# Tuning a helical minibinder against a LytTR-type domain

The target was a bacterial HTH LytTR-type domain-containing protein, and the sequence used may represent just one of its domains.

Target sequence: MSSKVLIISNANELVRVKPERIVYVESDGNYSTMVLHDKTEHVFTMNLAHCQQMMEDQLGKEAMTFIRIGKSLIVNRAYIFKINVNKQQLVMSNMEVNQAFTLQASKEALKQLKTLIESEKEGKL

The site lay across several strands and their loops. It included the target's acidic Glu26, Asp28 and Glu41, polar Asn10, Asn12, Asn30 and Thr45, aromatic Tyr31 and aliphatic Val43. The binder was an 83-residue, three-helix miniprotein.

Starting design: NLPPLAQRMFAGFAPVLDLLRALIDRARDAGDTARHQRLMAALDQFFAGMSEALERAFGEEEGKRLKAEFLRRDRARRRRERQ

The predicted pose of the binder on its target:
């Protein structure tokens, strides 16, 4: 058994989700919203740093697929389809249901993401 | 796009969320860890109450969708205000 499940609770609910279903997490300071591959959303009262640490604690190495971008986003690198720095646009794609998620981020954040992905070419494959 | 009842409920939720965020930010900035923790718990309870109210009024699936829509609109509004 190689895959893990992320467990998130709030006052009313407990959610169990496989990491491959998570497209991104967005935060506006006091709470975060997790967006899944089917566009459903789950909100929880953690800031983005807490969310990142929770994902690392629960998922171990599988958390490496999740990349923090700027102050407001954590994205699943497996869904990254297109980065357009000048348009401040990040397109995330779910190939299974042919859905696209278009996100906005600062030019600086997108430049850093683009550089990170370009450096992955050194690993070949 | 929203039913009139949902619009009225959103109008009621928005100022409470705005107040909670302001109080949380103030407690964080003051370094008041105990107050900050209590206010974060209050925010959690506020989201739970919002879920229950929307689900009672519109059913479970639509209530969850409307909560997500409210929070999406709140994030968009906050981005415009920071510009």
């Amino acid at each position: 058994m190689s895959s893990k499940v992320l467990i998130i609770s709030n006052a009313n609910e407990l959610v169990r989700v496989k990491p491959e279903r998570i497209v991104y997490v967005e935060s506006d300071g006091n709470y975060s919203t997790m967006v899944l591959h089917d566009k459903t959303e789950h909100v929880f009262t953690m800031n983005l740093a807490h969310c990142q640490q929770m994902m690392e604690d629960q998922l171990g190495k599988e958390a490496m697929t999740f990349i923090r971008i700027g102050k407001s986003l954590i994205v699943n690198r497996a869904y990254i389809f297109k980065i357009n720095v000048n348009k401040q646009q990040l397109v995330m794609s779910n190939m299974e249901v042919n859905q696209a998620f278009t996100l906005q981020a600062s030019k600086e954040a997108l430049k850093q993401l683009k550089t990170l992905i370009e450096s992955e070419k050194e690993g070949k494959l | 796009n929203l039913p009139p009842l949902a619009q009225r409920m959103f109008a009621g939720f928005a100022p409470v969320l705005d107040l909670l965020r302001a109080l949380i930010d103030r407690a964080r900035d003051a370094g008041d860890t105990a107050r900050h923790q209590r206010l974060m718990a209050a925010l959690d309870q506020f989201f739970a109450g919002m879920s229950e109210a929307l689900e009672r009024a519109f059913g479970e699936e639509e209530g969850k969708r409307l909560k997500a829509e409210f929070l999406r609109r709140d994030r968009a509004r906050r981005r415009r205000e920071r510009q």

All structures and binding effects here came from computer prediction, not from experiments. Each trial mutated the binder and was compared with the running best, which changed only when a variant outperformed it.

## Trial 1: p.Asp25Pro

The p.Asp25Pro variant underperformed the starting design in silico. Asp25, in helix 1, had hydrogen-bonded to target Asn30, and with proline no reliable binding arrangement emerged. Proline cannot make that side-chain bond and also disrupts helices, so either effect could have been responsible.

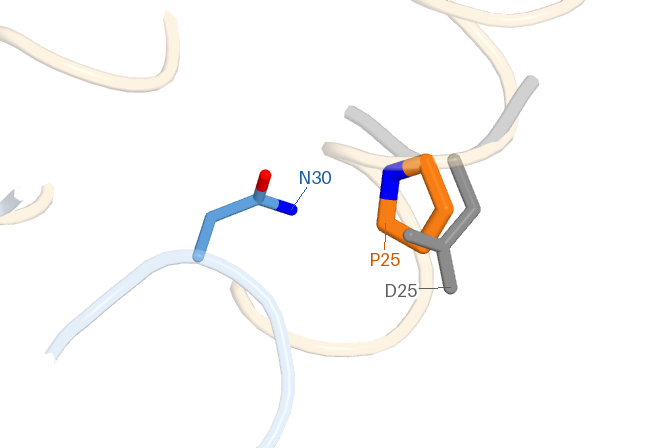
The p.Asp25Pro mutation, with the old side chain in gray, the new one in orange and target Asn30 in blue. Throughout, dashed lines are the polar contacts of just the one model drawn; the text goes by what most predictions agree on, which may be fewer bonds.

## Trial 2: p.Lys67Phe and p.Arg78Lys

Together, p.Lys67Phe and p.Arg78Lys scored above the starting design and became the running best. Both sat in helix 3, and neither new side chain touched the target consistently. Position 78 actually lost its salt bridge and backbone hydrogen bond to target Asp28, although binder Arg75 gained contact with target Tyr31. The contacts did not readily explain the improvement.

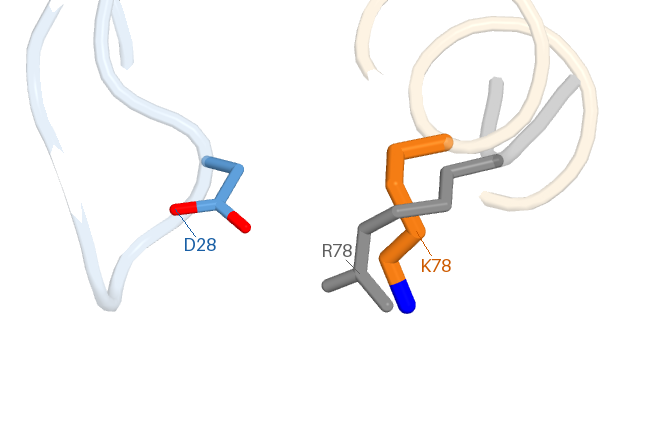
The p.Arg78Lys mutation beside target Asp28.

## Trial 3: p.Leu43Phe and p.Leu71Glu

Combining p.Leu43Phe with p.Leu71Glu was expected to reduce affinity sharply. Leu43 in helix 2 had rested against target Asn30 and Thr45, and Leu71 in helix 3 against target Tyr31 and Val43. The variant could not be placed with confidence. Added bulk at 43 or a charge on a hydrophobic patch at 71 could each have been to blame.

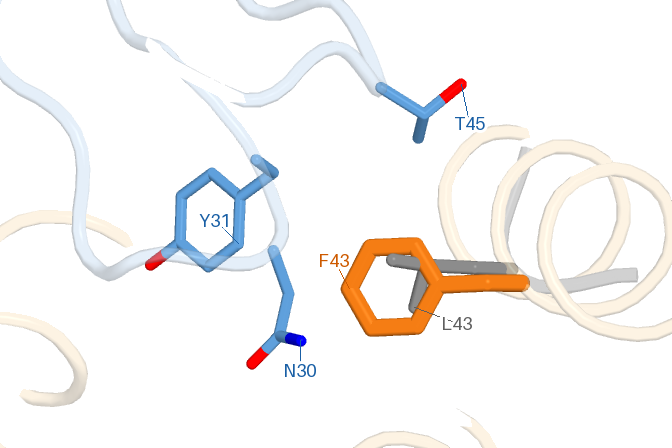
The p.Leu43Phe mutation overlaid on the earlier design's pose, with target Asn30, Tyr31 and Thr45.

## Trial 4: p.Met40Ser

With p.Met40Ser, the design scored level with the running best. Met40 in helix 2 had leaned on target Thr45, which the short serine only grazed, and binder Arg75 lost contact with target Tyr31. Those contacts seemed dispensable in this design.

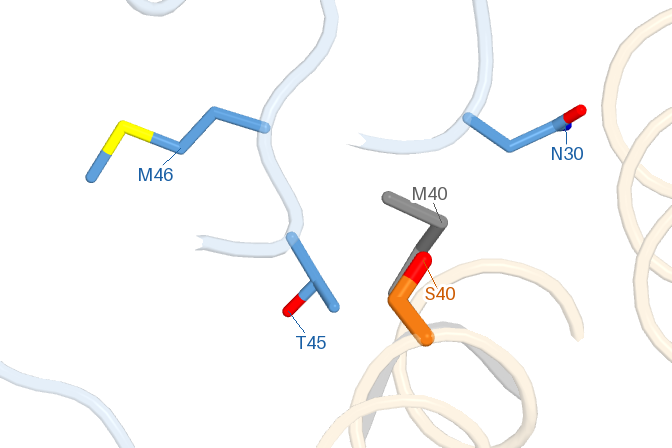
The p.Met40Ser mutation near target Asn30, Thr45 and Met46.

## Trial 5: p.Arg28Gln

Predicted affinity was essentially unchanged by p.Arg28Gln. The binder's Arg28, in helix 1, had only brushed target Asn30, and glutamine brushed target Asn47 instead, trading one marginal contact for another.

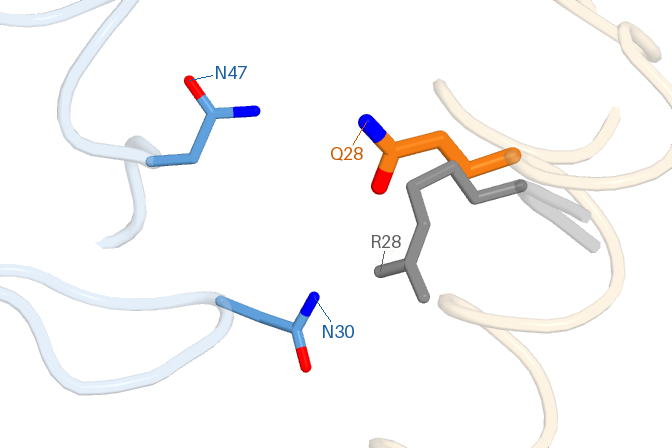
The p.Arg28Gln mutation near target Asn30 and Asn47.

## Trial 6: p.Met40Phe

The p.Met40Phe variant roughly matched the running best in silico. The ring reached beyond target Thr45 to Asn30, Met46 and Asn47, and binder Asp44 gained a hydrogen bond to that threonine. Binder Arg75, however, lost its salt bridge to target Glu26, so gains and losses may have cancelled.

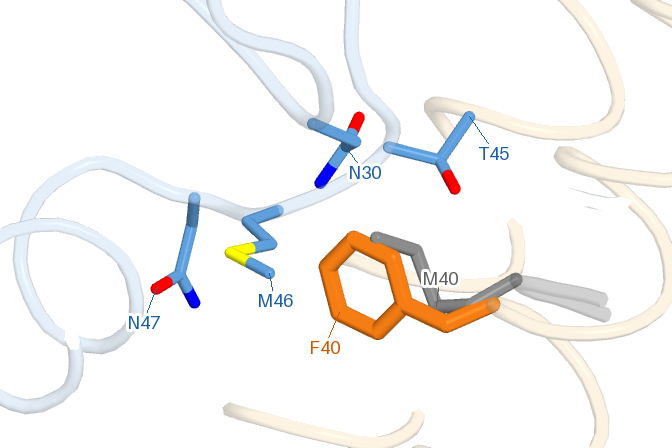
The p.Met40Phe mutation with target Asn30, Thr45, Met46 and Asn47.

## Trial 7: p.Arg28Gly

Introducing p.Arg28Gly left predicted affinity about the same. The faint contact with target Asn30 disappeared. Together with the glutamine result, this suggested that the side chain at binder position 28 contributed little.

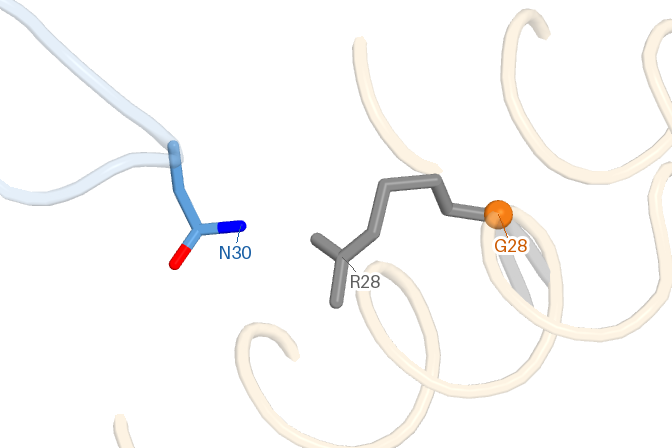
The p.Arg28Gly mutation near target Asn30.

## Trial 8: p.Ile24Asn and p.Phe47Leu

The pair p.Ile24Asn and p.Phe47Leu scored on a par with the running best. Position 24, in helix 1, skimmed target Asn30 with either side chain. In helix 2, Phe47 had covered target Tyr31, Val43 and Thr45, while leucine kept only Tyr31, which binder Arg75 stopped contacting. The smaller hydrophobic residue appeared sufficient.

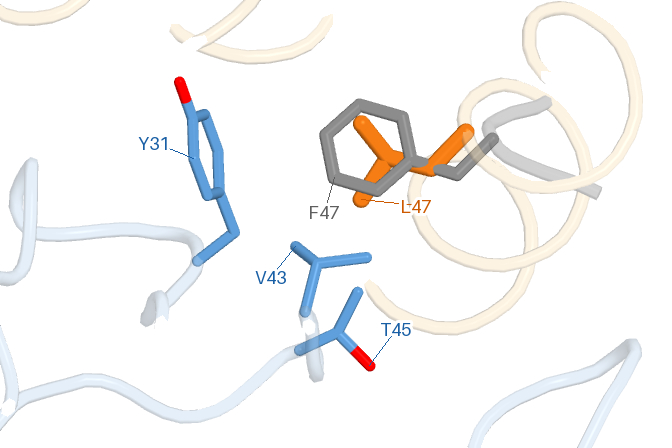
The p.Phe47Leu mutation facing target Tyr31, Val43 and Thr45.

## Trial 9: p.Leu43Trp

On its own, p.Leu43Trp scored far below the running best. Leucine had fitted against target Asn30 and Thr45, but tryptophan left no dependable model of the complex. The space probably could not hold a large ring, which would also fit the phenylalanine result in trial 3.

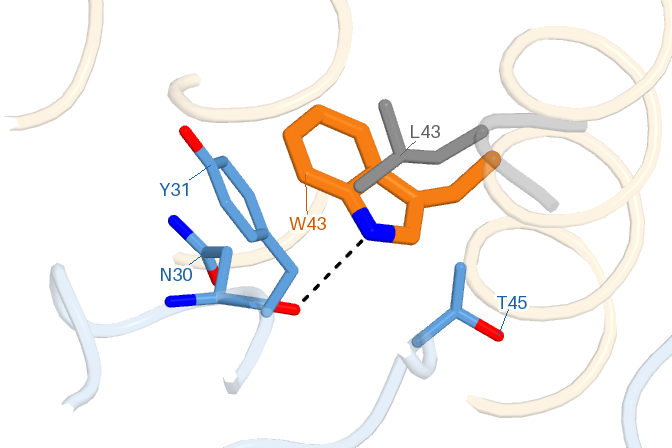
The p.Leu43Trp mutation overlaid on the earlier design's pose, with target Asn30, Tyr31 and Thr45.

## Trial 10: p.Arg21Gln

The mutation p.Arg21Gln was expected to enhance affinity and was carried forward. Arg21 in helix 1 had formed a salt bridge with target Asp28 and lain against Asn30, whereas glutamine only lightly touched target Asn30 and Tyr31.

Elsewhere, binder Ile24 and Met40 settled against target Asn30, and binder Lys64 paired with target Glu13. Binder Asp74 lost its hydrogen bond to target Tyr31 but escaped the like charge of target Asp28. The shorter side chain may have let the helices seat better.

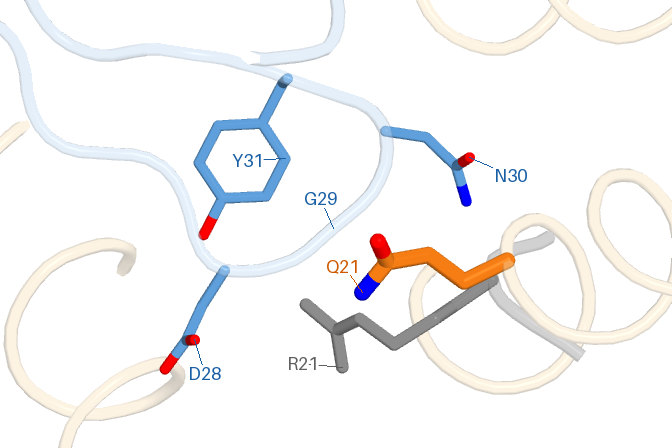
The p.Arg21Gln mutation beside target Asp28, Gly29, Asn30 and Tyr31.

## Trial 11: p.Phe47Leu and p.Lys78Arg

The combination of p.Phe47Leu and p.Lys78Arg outperformed the running best in silico and replaced it. Leu47 again kept only target Tyr31, while the restored Arg78 hydrogen-bonded to the backbone of target Asp28. Binder Leu43, Asp74 and Arg75 gained contacts with target Asn30, Tyr31 and Glu26 respectively, while binder Lys64, Phe67 and Ala68 lost contacts. Neither mutation was tested alone, so the credit could not be divided.

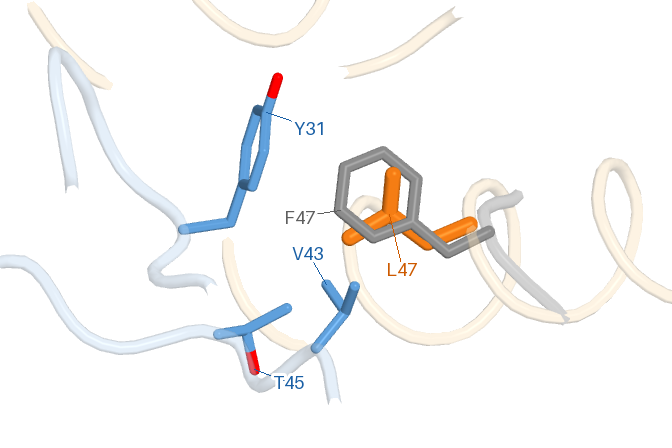
The p.Phe47Leu mutation with target Tyr31, Val43 and Thr45.

## Trial 12: p.Leu47Ala

A large drop in predicted affinity followed p.Leu47Ala. Leucine had pressed against target Tyr31, but alanine made no consistent contact. Since both phenylalanine and leucine had served here, the position apparently needed enough hydrophobic bulk to reach the tyrosine.

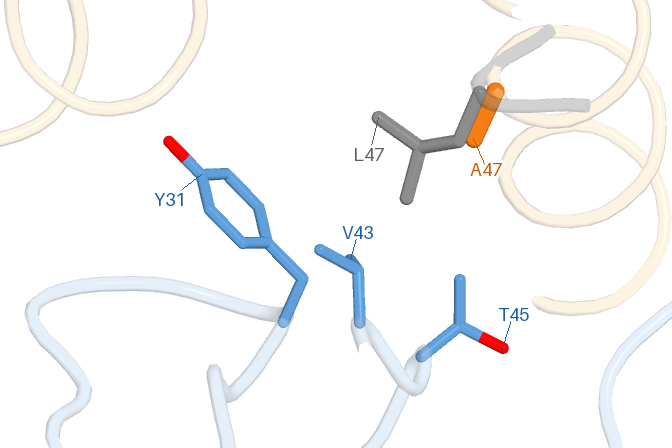
The p.Leu47Ala mutation opposite target Tyr31, Val43 and Thr45.

## Trial 13: p.Met40Thr and p.Arg78Lys

Paired, p.Met40Thr and p.Arg78Lys underperformed in silico. Met40 had spanned target Asn30 and Thr45, whereas threonine only grazed the latter. Lys78 lost the hydrogen bond to target Asp28's backbone. Either loss might have mattered, and new contacts from binder Leu17, Glu52 and Phe67 did not compensate.

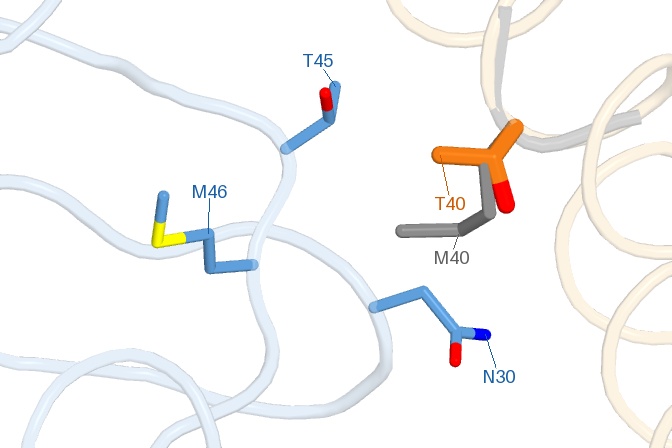
The p.Met40Thr mutation near target Asn30, Thr45 and Met46.

## Trial 14: p.Met40Ser and p.Arg79Glu

The variant carrying p.Met40Ser and p.Arg79Glu scored below the running best. Serine lost target Asn30 and scarcely reached Thr45. Arg79 in helix 3 had formed salt bridges with target Glu26 and Asp28, and glutamate made no lasting contact. Charge reversal beside an acidic patch was the likelier cause, though serine had been harmless only in an earlier design.

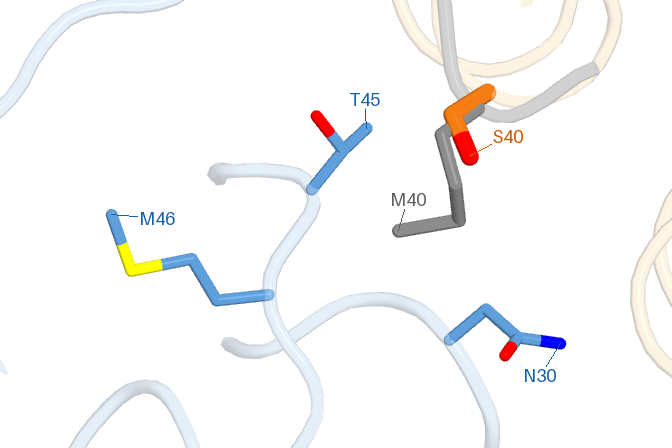
The p.Met40Ser mutation with target Asn30, Thr45 and Met46.

## Trial 15: p.Ile24Thr and p.Asp74Gln

Together, p.Ile24Thr and p.Asp74Gln made little difference to predicted affinity. Threonine preserved the contact with target Asn30, while Gln74 in helix 3 gave up the hydrogen bond to target Tyr31. Binder Leu17, Gln21 and Phe67 gained interactions as Arg75, Arg78 and Arg79 each lost one, perhaps an even exchange.

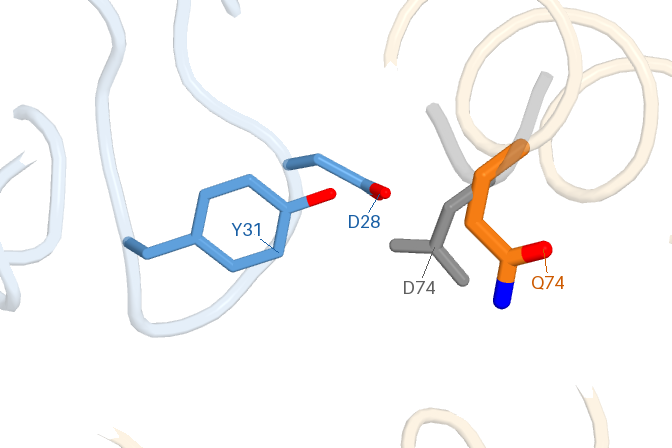
The p.Asp74Gln mutation beside target Asp28 and Tyr31.

## Trial 16: p.Asp74Asn

The p.Asp74Asn variant outperformed the running best in silico and took its place. Asparagine also lost the bond to target Tyr31, and just skimmed target Asp28. Binder Leu17 met target Tyr31, binder Phe67 met target Val43, and binder Gln21 bonded to target Asp28's backbone. Binder Arg72, Arg75 and Arg78 each lost a polar interaction.

Removing a negative charge near the acidic patch may have helped. Glutamine had done that too without a gain, but it was longer and came with a second mutation.

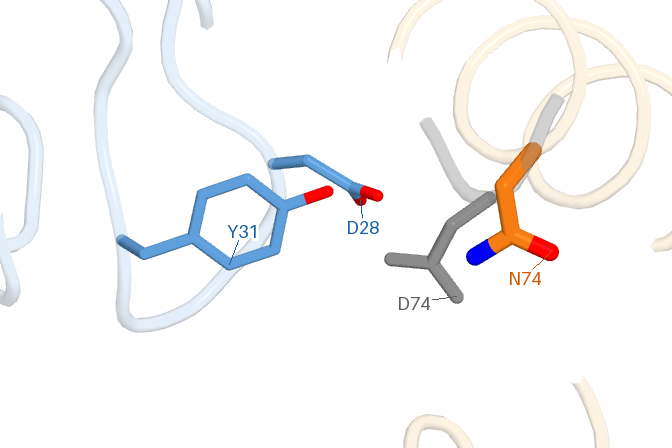
The p.Asp74Asn mutation beside target Asp28 and Tyr31.

## Trial 17: p.Ala34Glu and p.Arg56Ala

With p.Ala34Glu and p.Arg56Ala, the design scored much like the running best. Neither helix 2 position engaged the target steadily before or after, which probably explained the tolerance.

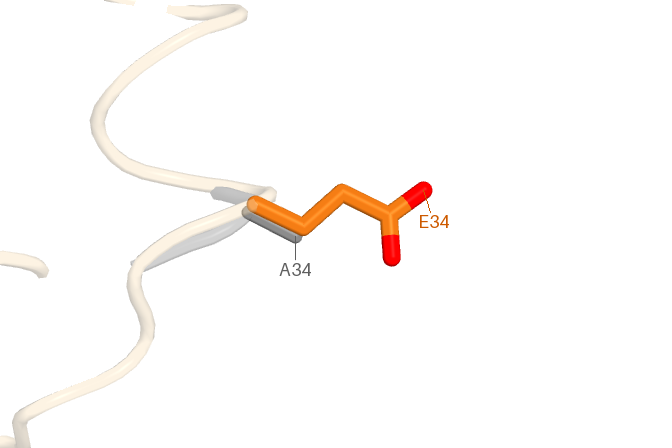
The p.Ala34Glu mutation, with no target residue close enough to be drawn.

## Trial 18: p.Glu52Phe and p.Arg75Pro

The pairing of p.Glu52Phe and p.Arg75Pro was expected to reduce affinity substantially. Phe52 in helix 2 retained little of glutamate's contact with target Asn12. Pro75 lost arginine's salt bridge to target Glu26 and hardly reached target Asp28, while binder Arg78 lost its own bridge to that aspartate. Proline plausibly distorted helix 3, although its effect was not isolated.

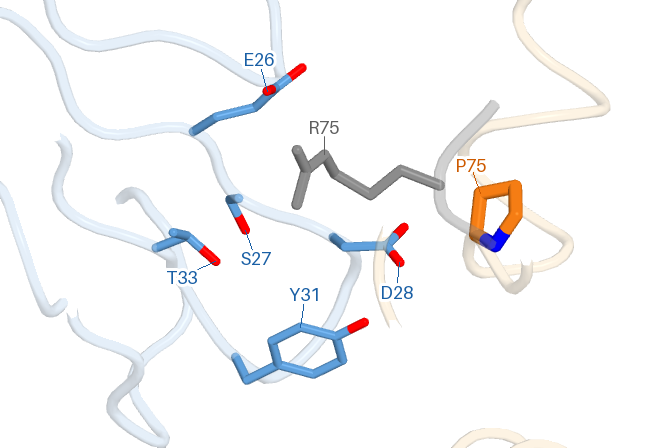
The p.Arg75Pro mutation with target Glu26, Ser27, Asp28, Tyr31 and Thr33.

## Trial 19: p.Leu17Glu

The p.Leu17Glu variant scored below the running best. Like leucine, this helix 1 glutamate lay against target Tyr31, but it brought a negative charge close to target Asp28. Contact with the tyrosine also shifted from binder Gln21 to Leu43. Charge repulsion was a likely explanation.

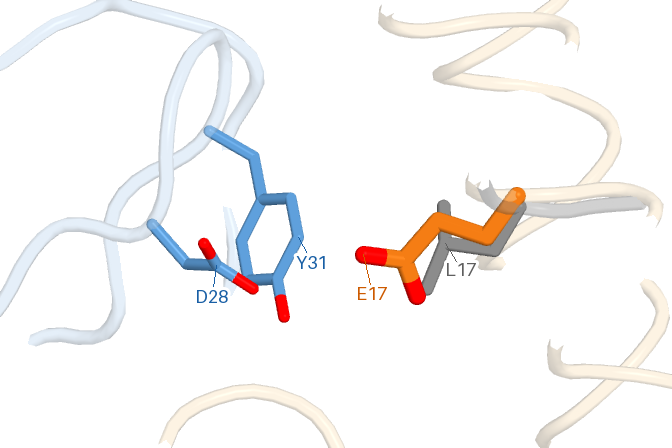
The p.Leu17Glu mutation near target Asp28 and Tyr31.

## The final design

The best design came from trial 16 and carried p.Arg21Gln, p.Phe47Leu, p.Lys67Phe and p.Asp74Asn, with position 78 back to arginine. It far outperformed the starting design in silico, and its interface was predicted with confidence.

Final sequence: NLPPLAQRMFAGFAPVLDLLQALIDRARDAGDTARHQRLMAALDQFLAGMSEALERAFGEEEGKRLFAEFLRRNRARRRRERQ

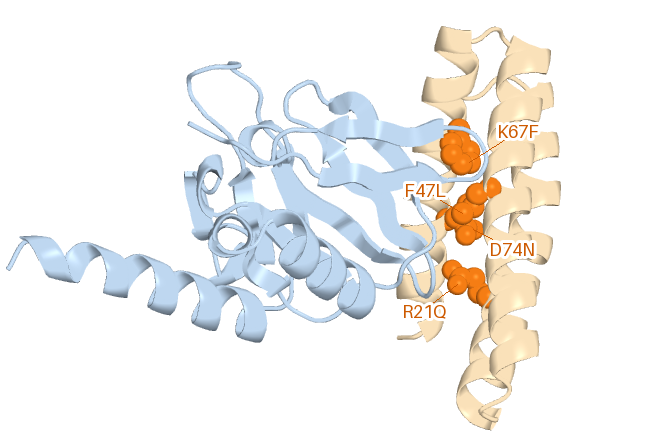
The final complex, with the target in pale blue, the binder in pale orange and side chains that differ from the start as orange spheres.

## What this target wanted from a binder

The predictions favored hydrophobic cover for target Tyr31 and Val43, supplied by binder Leu17, Leu47, Phe67 and Leu71. Position 47 needed more bulk than alanine, while position 43, against target Asn30 and Thr45, suited leucine better than a large ring.

Around target Asn30, the favored design offered hydrogen bonds from binder Gln21 and Asp25. At the target's acidic Glu26 and Asp28, it presented Arg75, Arg78 and Arg79, with a neutral asparagine at 74. Binder positions 24, 28, 34 and 56 tolerated change, as did 40 early on.

The predictions argued against alanine at 47, tryptophan at 43, prolines in the contacting helices, and new negative charges facing the acidic patch or the hydrophobic center.